Designing a nanobody against an anti-sigma factor antagonist

The target is an anti-sigma factor antagonist from Actinomycetes, or possibly one domain of it.

Target sequence: MIEFTNETLANGVGVIRPVGRLNMVSAPHLGANIDALISDGTVRLVVDLAGTDFIDSSGLGALITGLKKTRQAGGDLRLANPTAQITAVLEMTNLNKVLQPVATVDGAY

The site combines helices and neighbouring loops, with hydrophobic side chains set among polar and charged ones. The binder is a 121-residue nanobody with three variable loops, CDR1, CDR2 and CDR3.

Starting nanobody: QVQLVESGGGMVQPGGSLRLSCAASGFTFSGGMSSWVRRAPGKGPEWVSTIIDSAGFISYADSVKGRFTISRDNAKNTLYLQMNSLKPEDTALYYCARETIDEDRPSKIHWGQGTQVTVSS

A model of the two together, with the target as the first chain:
């Protein structure tokens, strides 16, 4: 089961921290977390992947959909702290050019 | 047993077109990631294109953008690559790769044996 720890930074950036696996079962929960933040007016988001040890195309789909929704709302979605597995998946799909992960949450905006 | 069979390769002159097919059996691909990868003589594998249907996402290598189109037909359980304006540098063995998603296990990538595309004058 995936867990989320979320926070809003002083500069208004929303941080979502999935802990566990981003797969077919958990991807809808990530989507719901992103939707809730956008609905609350937080449109600059960072998904902190430091505790995320696996992602498949279901998880990638939720991230891509979240990127589209945040940009449509006038913000953005960025990734921080990808593990080696997630980095490999992003490179293999060429999604590293679209989602452009950064090394730290603080460095995302 | 999941099997992927590529077809549609062959010899074509520069400027020509081919459509590659990747038919799956032993499993129905209703989601997940599908890709084409090619290997030219004497070179390592080169990623060509990826489709993630659940996200409406399609991506291409810069070298093929505007000339190649990836698509899926879920009713036929088949992945396609339409290749137009072919160049000699497109000569390669073309492989399809398709992901099966499992809720309890890491996802698995399946590969075909490849279909040869040769572009020569």
């Amino acid at each position: 089961m995936i867990e989320f720890t979320n926070e809003t930074l002083a500069n208004g950036v929303g941080v979502i921290r999935p802990v566990g696996r981003l797969n077919m079962v958990s991807a809808p929960h990530l989507g719901a977390n992103i939707d809730a933040l956008i609905s609350d007016g937080t449109v600059r988001l960072v998904v902190d992947l430091a505790g995320t040890d696996f992602i498949d195309s279901s998880g990638l789909g939720a991230l891509i959909t979240g990127l589209k929704k945040t940009r449509q709302a006038g913000g953005d979605l960025r990734l921080a702290n990808p593990t080696a597995q997630i980095t490999a998946v992003l490179e293999m799909t060429n999604l590293n050019k679209v989602l452009q992960p950064v090394a730290t949450v603080d460095g995302a905006y | 047993q999941v099997q992927l069979v590529e077809s549609g390769g062959g010899m074509v002159q520069p400027g020509g077109s081919l459509r590659l097919s990747c038919a799956a059996s032993g499993f129905t691909f209703s989601g997940g990631m599908s890709s084409w990868v090619r290997r030219a003589p004497g070179k390592g594998p080169e990623w060509v294109s990826t489709i993630i249907d659940s996200a409406g996402f399609i991506s291409y290598a810069d070298s093929v953008k505007g000339r190649f189109t990836i698509s899926r037909d879920n009713a036929k359980n088949t992945l396609y690559l339409q290749m137009n304006s072919l160049k000699p540098e497109d000569t390669a063995l073309y492989y399809c790769a398709r992901e099966t998603i499992d809720e309890d296990r890491p996802s698995k990538i399946h590969w075909g044996q490849g279909t040869q595309v040769t572009v020569s004058s």

All structures and outcomes here, including anything said about binding, come from computation and not from measurement. Numbering runs sequentially along each chain, without an antibody scheme. Every change is made in the binder, and each trial is compared with the parent sequence, the best design up to that point.

Q: What happens with M33S in CDR1 and I52T in CDR2?

A: The design ranks far worse. In the parent sequence, binder Met33 lies against target Thr93 and makes a backbone hydrogen bond to target Ser57, while binder Ile52 rests on target Leu60. With smaller, polar replacements, no reliable pose emerges. Lost hydrophobic packing is a likely cause, at either position or both.

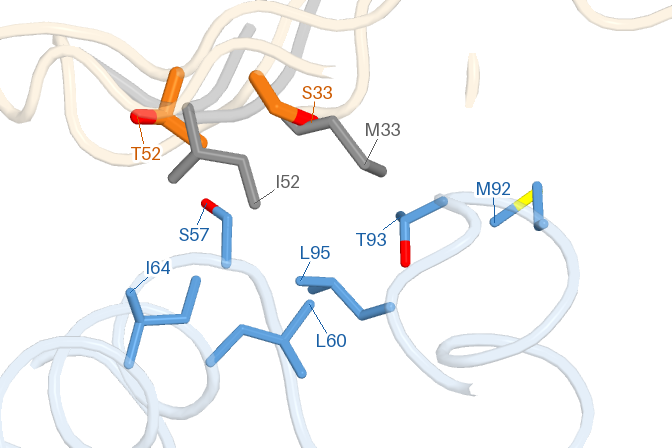
M33S and I52T laid onto the parent pose, with old side chains gray, new ones orange and target residues, including Ser57, Leu60 and Thr93, blue. Only one of the repeated predictions is pictured each time, with dashes for its possible hydrogen bonds; the description keeps to bonds found in a majority of the models.

Q: How do T50S in CDR2 and E99R in CDR3 fare?

A: They rank far worse, and the nanobody cannot be placed with confidence. Binder Thr50 only grazes target Met92 and Thr93, but binder Glu99 hydrogen bonds to both the backbone and side chain of target Ser57. Arginine looks attractive because target Asp56 is nearby, yet it cannot accept hydrogen bonds as glutamate does, which may matter more.

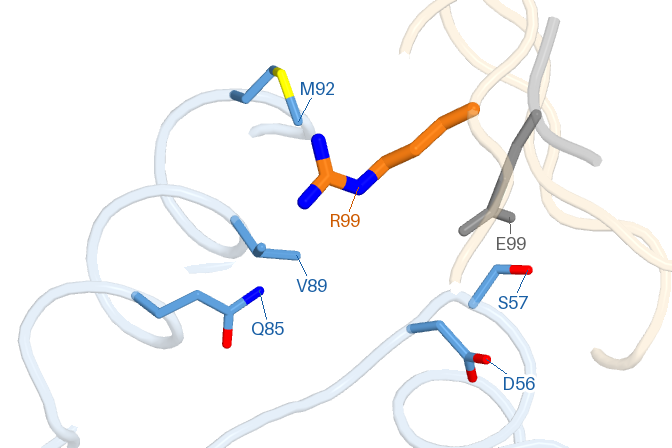
E99R laid onto the parent pose near target Asp56 and Ser57.

Q: And if E99R comes with E103R, also in CDR3?

A: Again the result ranks far worse, with no dependable pose. Binder Glu103 ordinarily lies against target Met24 and Val25. Suspicion falls on E99R, common to both trials, although it is never tested alone.

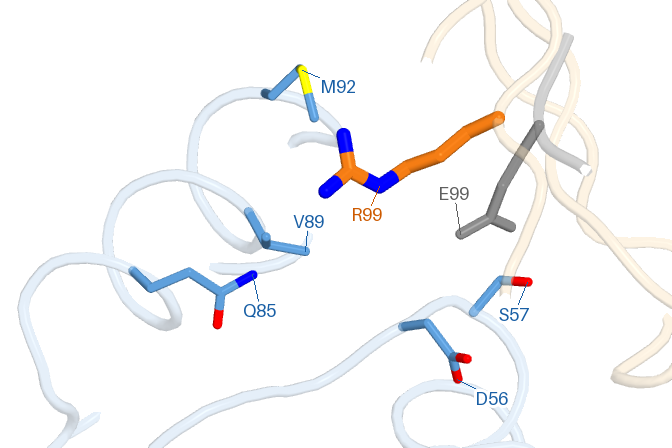
E99R overlaid on the parent pose, with target Asp56, Ser57 and Met92.

Q: What about G56T in CDR2 with I101E in CDR3?

A: This pair ranks worse. Binder Gly56 just brushes target Lys68, and binder Ile101 packs against target Met24. A charge probably suits that methionine poorly, but the variant's placement is too uncertain to show new contacts.

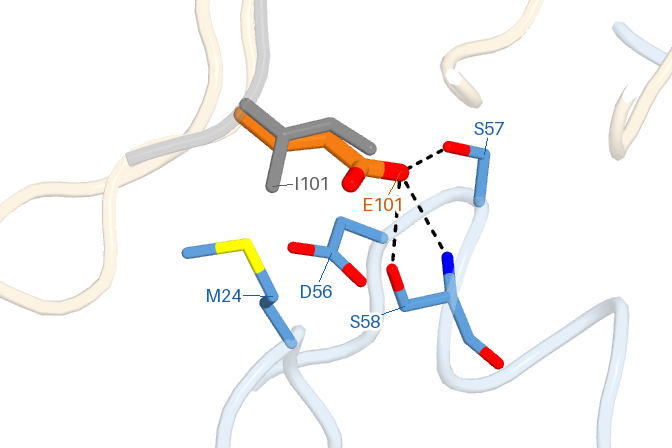
I101E beside target Met24, Asp56, Ser57 and Ser58.

Q: Where do G56E and F57V, neighbours in CDR2, leave the design?

A: It ranks worse and has no trustworthy pose. Binder Phe57 covers target Ile64 and Leu95, a hydrophobic patch that valine may be too short to reach. Any attraction between the new glutamate and target Lys68 does not rescue the pair.

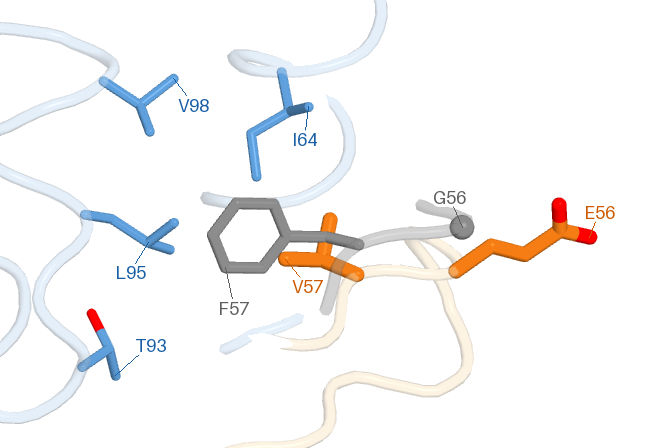
F57V and G56E with target Ile64, Thr93, Leu95 and Val98.

Q: What follows from D102Y and I109L, both in CDR3?

A: The design ranks better. Binder Asp102 has only a glancing contact with target Met24, and tyrosine lightly touches target Asn23, Met24 and Asp56. Binder Ile109 has no consistent partner, whereas leucine packs against target Met92. The benefit could come from that hydrophobic contact or from removing a negative charge near target Asp56. Both changes enter the parent sequence.

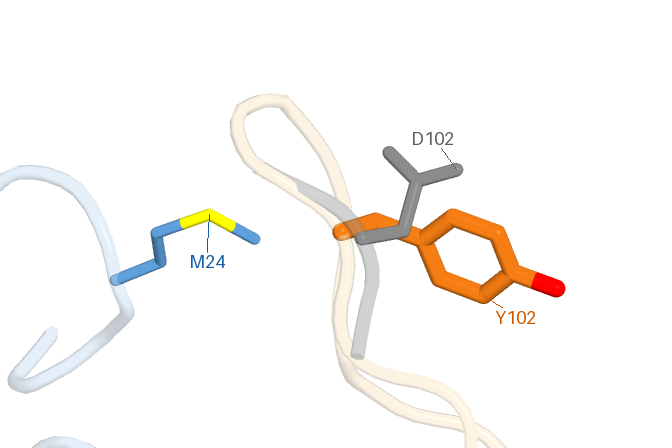
D102Y beside target Met24.

Q: How does this parent sequence respond to G32L in CDR1 and P106W in CDR3?

A: The variant ranks far worse, its position on the target unresolved. Binder Gly32 skims target Ser57, and binder Pro106 sits against target Phe54. Glycine permits unusual backbone angles and proline restricts them, so bulky replacements may distort either loop.

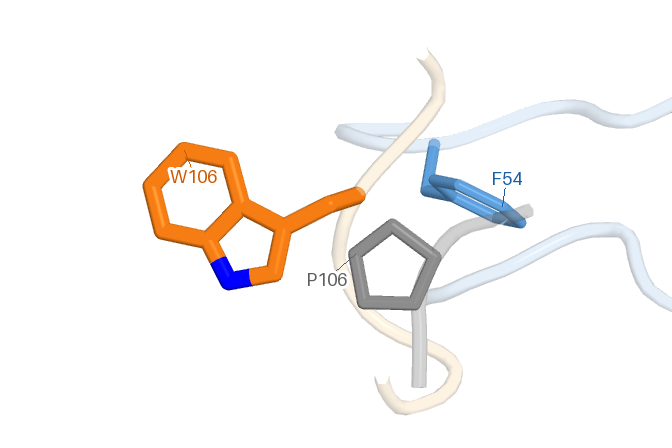
P106W beside target Phe54.

Q: Suppose the changes are G31L in CDR1 and T50Q in CDR2?

A: That ranks far worse. Binder Gly31 scarcely meets target Ser57, while in the present parent sequence binder Thr50 hydrogen bonds to the backbone of target Met92 and packs against target Thr93. The longer side chains may not fit, though without a credible pose this remains a guess.

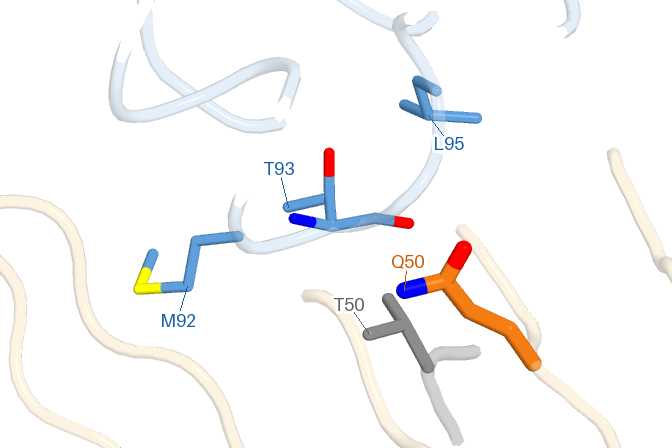
T50Q with target Met92, Thr93 and Leu95.

Q: What do G32H in CDR1 and S107Y in CDR3 do?

A: Together they rank far worse and yield no convincing complex. Binder Gly32 lightly touches target Ser57, as binder Ser107 does target Phe54 and Asp56. Such faint contacts explain little, but two new rings might crowd the interface.

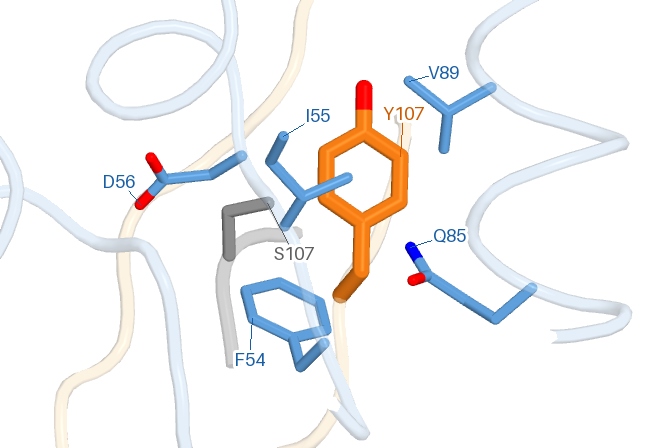
S107Y laid onto the parent pose near target Phe54, Asp56 and Val89.

Q: What comes of R105W and P106V, side by side in CDR3?

A: The design ranks far worse. Binder Arg105 hardly reaches target Arg21, and tryptophan gains packing against target Met24 and Val25. Valine, however, gives up proline's contact with target Phe54. Binder Met33 and Glu103 lose their backbone hydrogen bonds to target Ser57 and Asn23, Glu103 comes off target Met24, and binder Glu99 ends up near the like charge of target Asp56. The new packing apparently cannot repay these losses.

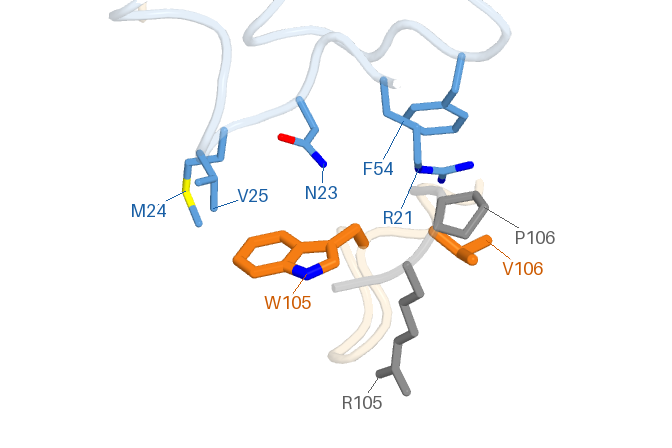
R105W and P106V with target Arg21, Met24, Val25 and Phe54.

Q: How do I101L and Y102S in the same loop compare?

A: They rank about level with the parent sequence, which is kept. Binder residue 101 trades packing against target Met24 for target Asp56, and binder Ser102 retains only a light touch on target Met24. Binder Ser59 gains a hydrogen bond to the backbone of target Thr93, so small gains and losses may cancel.

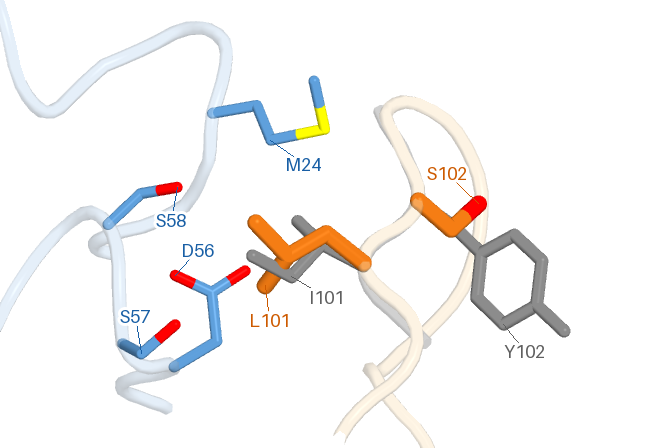
I101L and Y102S near target Met24 and Asp56.

Q: What is the effect of A55G in CDR2 with I101V in CDR3?

A: It ranks worse. Binder residue 55 keeps its backbone hydrogen bond to target Lys68, but without alanine's methyl group it no longer packs against target Gly61 and Ile64. Binder Val101 still meets target Met24. The backbone bonds from binder Met33 and Glu103 also disappear, so the missing methyl may be only part of the reason.

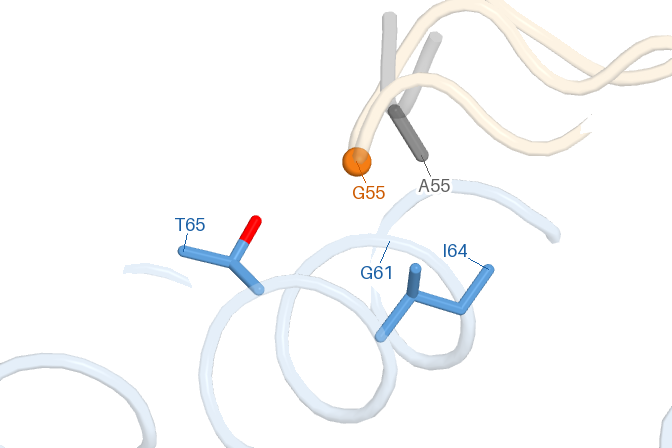
A55G beside target Gly61, Ile64 and Thr65.

Q: What if S107Y is paired with Y102H?

A: The combination ranks worse. Binder Tyr107 packs against target Asp56, Val89 and Met92, well beyond serine's light touch, while binder His102 merely brushes target Phe54. Meanwhile binder Ile101 and Glu103 leave target Met24, and the bond to target Asn23 goes. CDR3 seems to gain one surface at the expense of a more useful one.

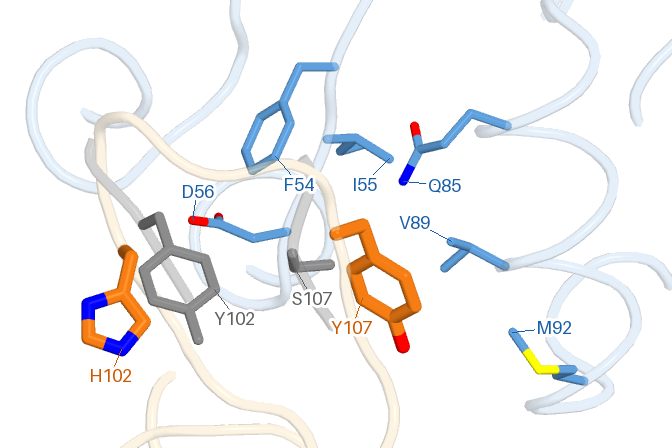
S107Y and Y102H near target Phe54, Asp56, Val89 and Met92, with the old binder laid onto the new pose.

Q: How do I52L and F57N in CDR2 turn out?

A: They rank far worse, and the docking is uncertain. Binder Ile52 and Phe57 normally cover target Leu60, Ile64 and Leu95. Leucine stays hydrophobic but branches differently, and asparagine is small and polar, so a poorer match to this greasy surface is plausible.

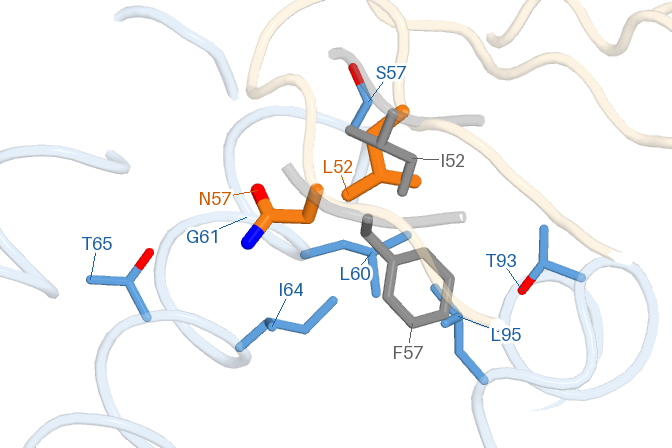
I52L and F57N facing target Leu60, Ile64 and Leu95.

Q: And F57L in CDR2 with E99G in CDR3?

A: This variant ranks worse, and its pose shifts. Binder Leu57 meets target Val98 instead of Ile64 and Leu95. Binder Gly99 only skims target Ser57, without glutamate's hydrogen bonds. The backbone bonds from binder Met33 and Glu103 vanish too, as does binder Ile101's packing against target Met24. Either replaced residue may help hold the whole nanobody in place.

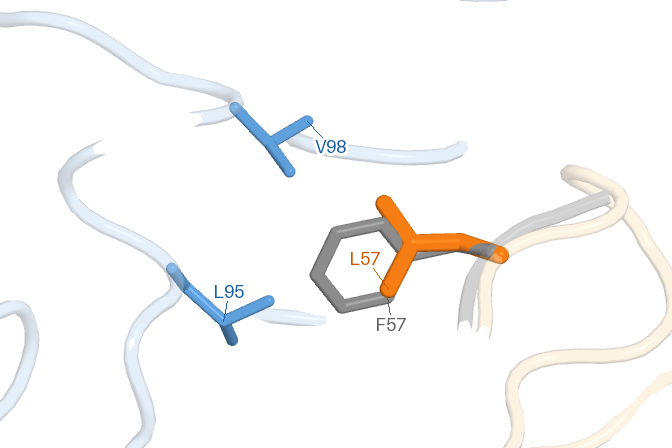
F57L near target Leu95 and Val98, with the old binder laid onto the new pose.

Q: What happens with T50I and D53P, both in CDR2?

A: The pair ranks better. Binder Ile50 keeps the packing against target Thr93 but lacks threonine's hydrogen bond to the target Met92 backbone. Neither aspartate nor proline at binder position 53 makes a lasting contact. Binder Ile52 gains packing against target Ser57, while binder Trp47 and Leu109 lose theirs against target Asn94 and Met92, respectively. The contacts alone do not explain the gain; proline may stiffen the loop, or isoleucine may fill its space better. Both changes are carried forward.

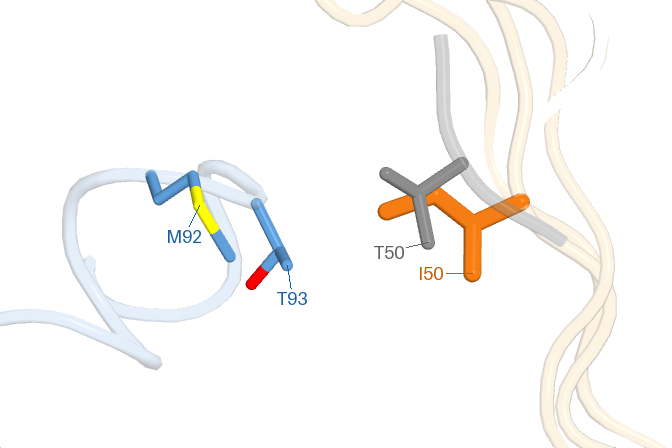
T50I beside target Met92 and Thr93.

Q: How does the updated parent sequence take E99D and Y102A in CDR3?

A: The result ranks far worse and cannot be docked reliably. Aspartate keeps the charge of binder Glu99 but is one carbon shorter, perhaps too short to bond with target Ser57. Alanine also removes the ring that brushes target Asn23, Met24 and Asp56.

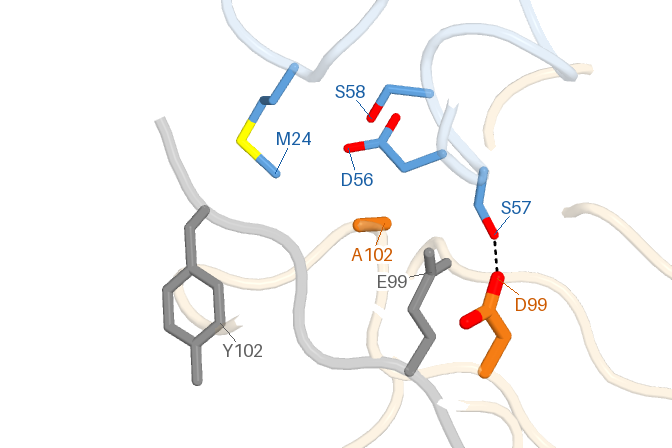
E99D and Y102A with target Met24, Asp56 and Ser57.

Q: What if E99D is accompanied by D104I instead?

A: This too ranks far worse, with no clear pose. Binder Asp104 makes only marginal contact with target Arg21, so disturbing the bonds from binder Glu99 to target Ser57 is the likelier cause, though neither trial isolates it.

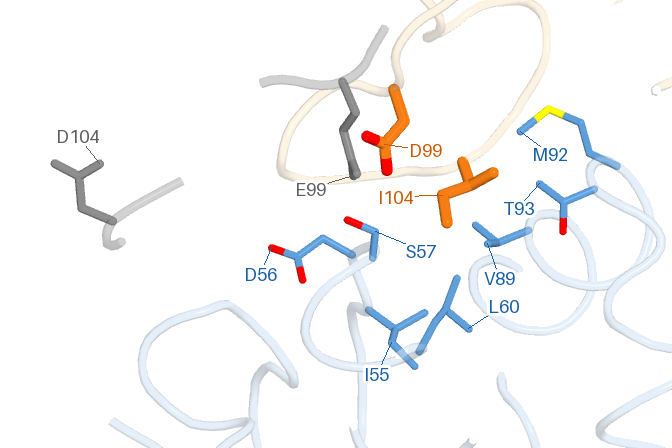
D104I and E99D laid onto the parent pose, with target Asp56, Ser57 and Met92.

Q: Where do G32N in CDR1 and S54E in CDR2 lead?

A: To a design that ranks worse. Binder Asn32 loses glycine's faint contact with target Ser57. Binder Ser54 grazes target Ser57, Ser58, Gly61 and Thr65, of which glutamate touches only Ser58. Binder Gly56 gains a backbone hydrogen bond to target Lys68, and binder Asp62 a salt bridge with target Lys97. But binder Met33 swaps its bond to target Ser57 for packing, and binder Trp47 and Ile52 stop packing against target Thr93 and Ser57. Those losses appear to outweigh the gains.

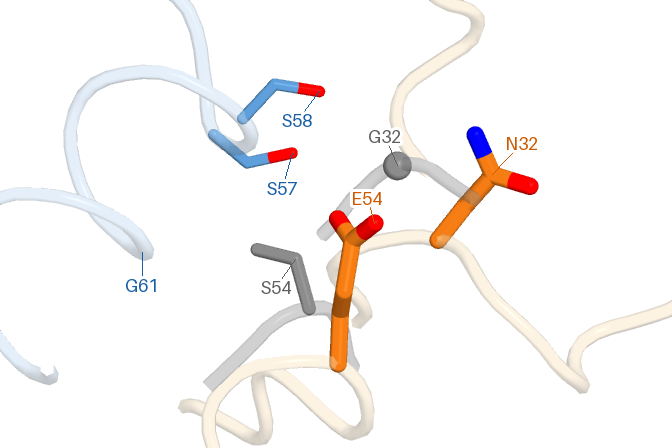
S54E and G32N near target Ser57, Ser58 and Gly61.

The best design overall carries T50I, D53P, D102Y and I109L. It ranks far better than the starting nanobody, and its interface is predicted with moderate confidence.

Final nanobody: QVQLVESGGGMVQPGGSLRLSCAASGFTFSGGMSSWVRRAPGKGPEWVSIIIPSAGFISYADSVKGRFTISRDNAKNTLYLQMNSLKPEDTALYYCARETIYEDRPSKLHWGQGTQVTVSS

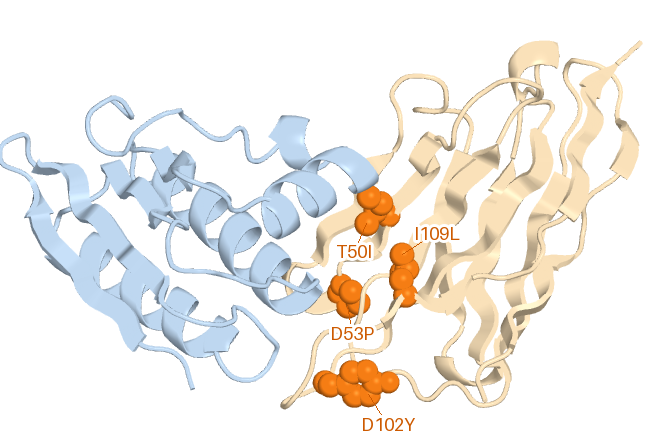
The whole final complex, with the target pale blue, the binder pale orange and side chains that differ from the start as orange spheres.

So what does this target want from a binder? The predictions favor hydrogen bonds to target Ser57, supplied by the backbone of binder Met33 and by a glutamate at binder position 99. Every pair that replaces this glutamate, whether with arginine, glycine or aspartate, ranks worse or far worse.

Along the target's helices, they favor fitted hydrophobic side chains: small binder Ala55 against target Gly61 and Ile64, aromatic binder Phe57 over target Ile64 and Leu95, binder Ile52 beside target Ser57, and binder Met33, Ile50 and framework Trp47 around target Thr93. That tryptophan also packs against target Met92 and bonds to its backbone. On the target's loops, they favor a hydrophobic binder residue 101 near target Met24 and Asp56, binder Glu103 along target Asn23, Met24 and Val25, and binder Pro106 against target Phe54. Binder Ile50 with Pro53, and Tyr102 with Leu109, are favored as pairs.

Because all changes come in pairs, the warnings are inferences. The predictions argue against enlarging binder Gly31, Gly32 or Gly56, against shrinking the side chains on the hydrophobic helical patch or making them polar, and against adding bulky rings to CDR3 whose new contacts cost the existing ones with target Asn23, Met24 and Ser57.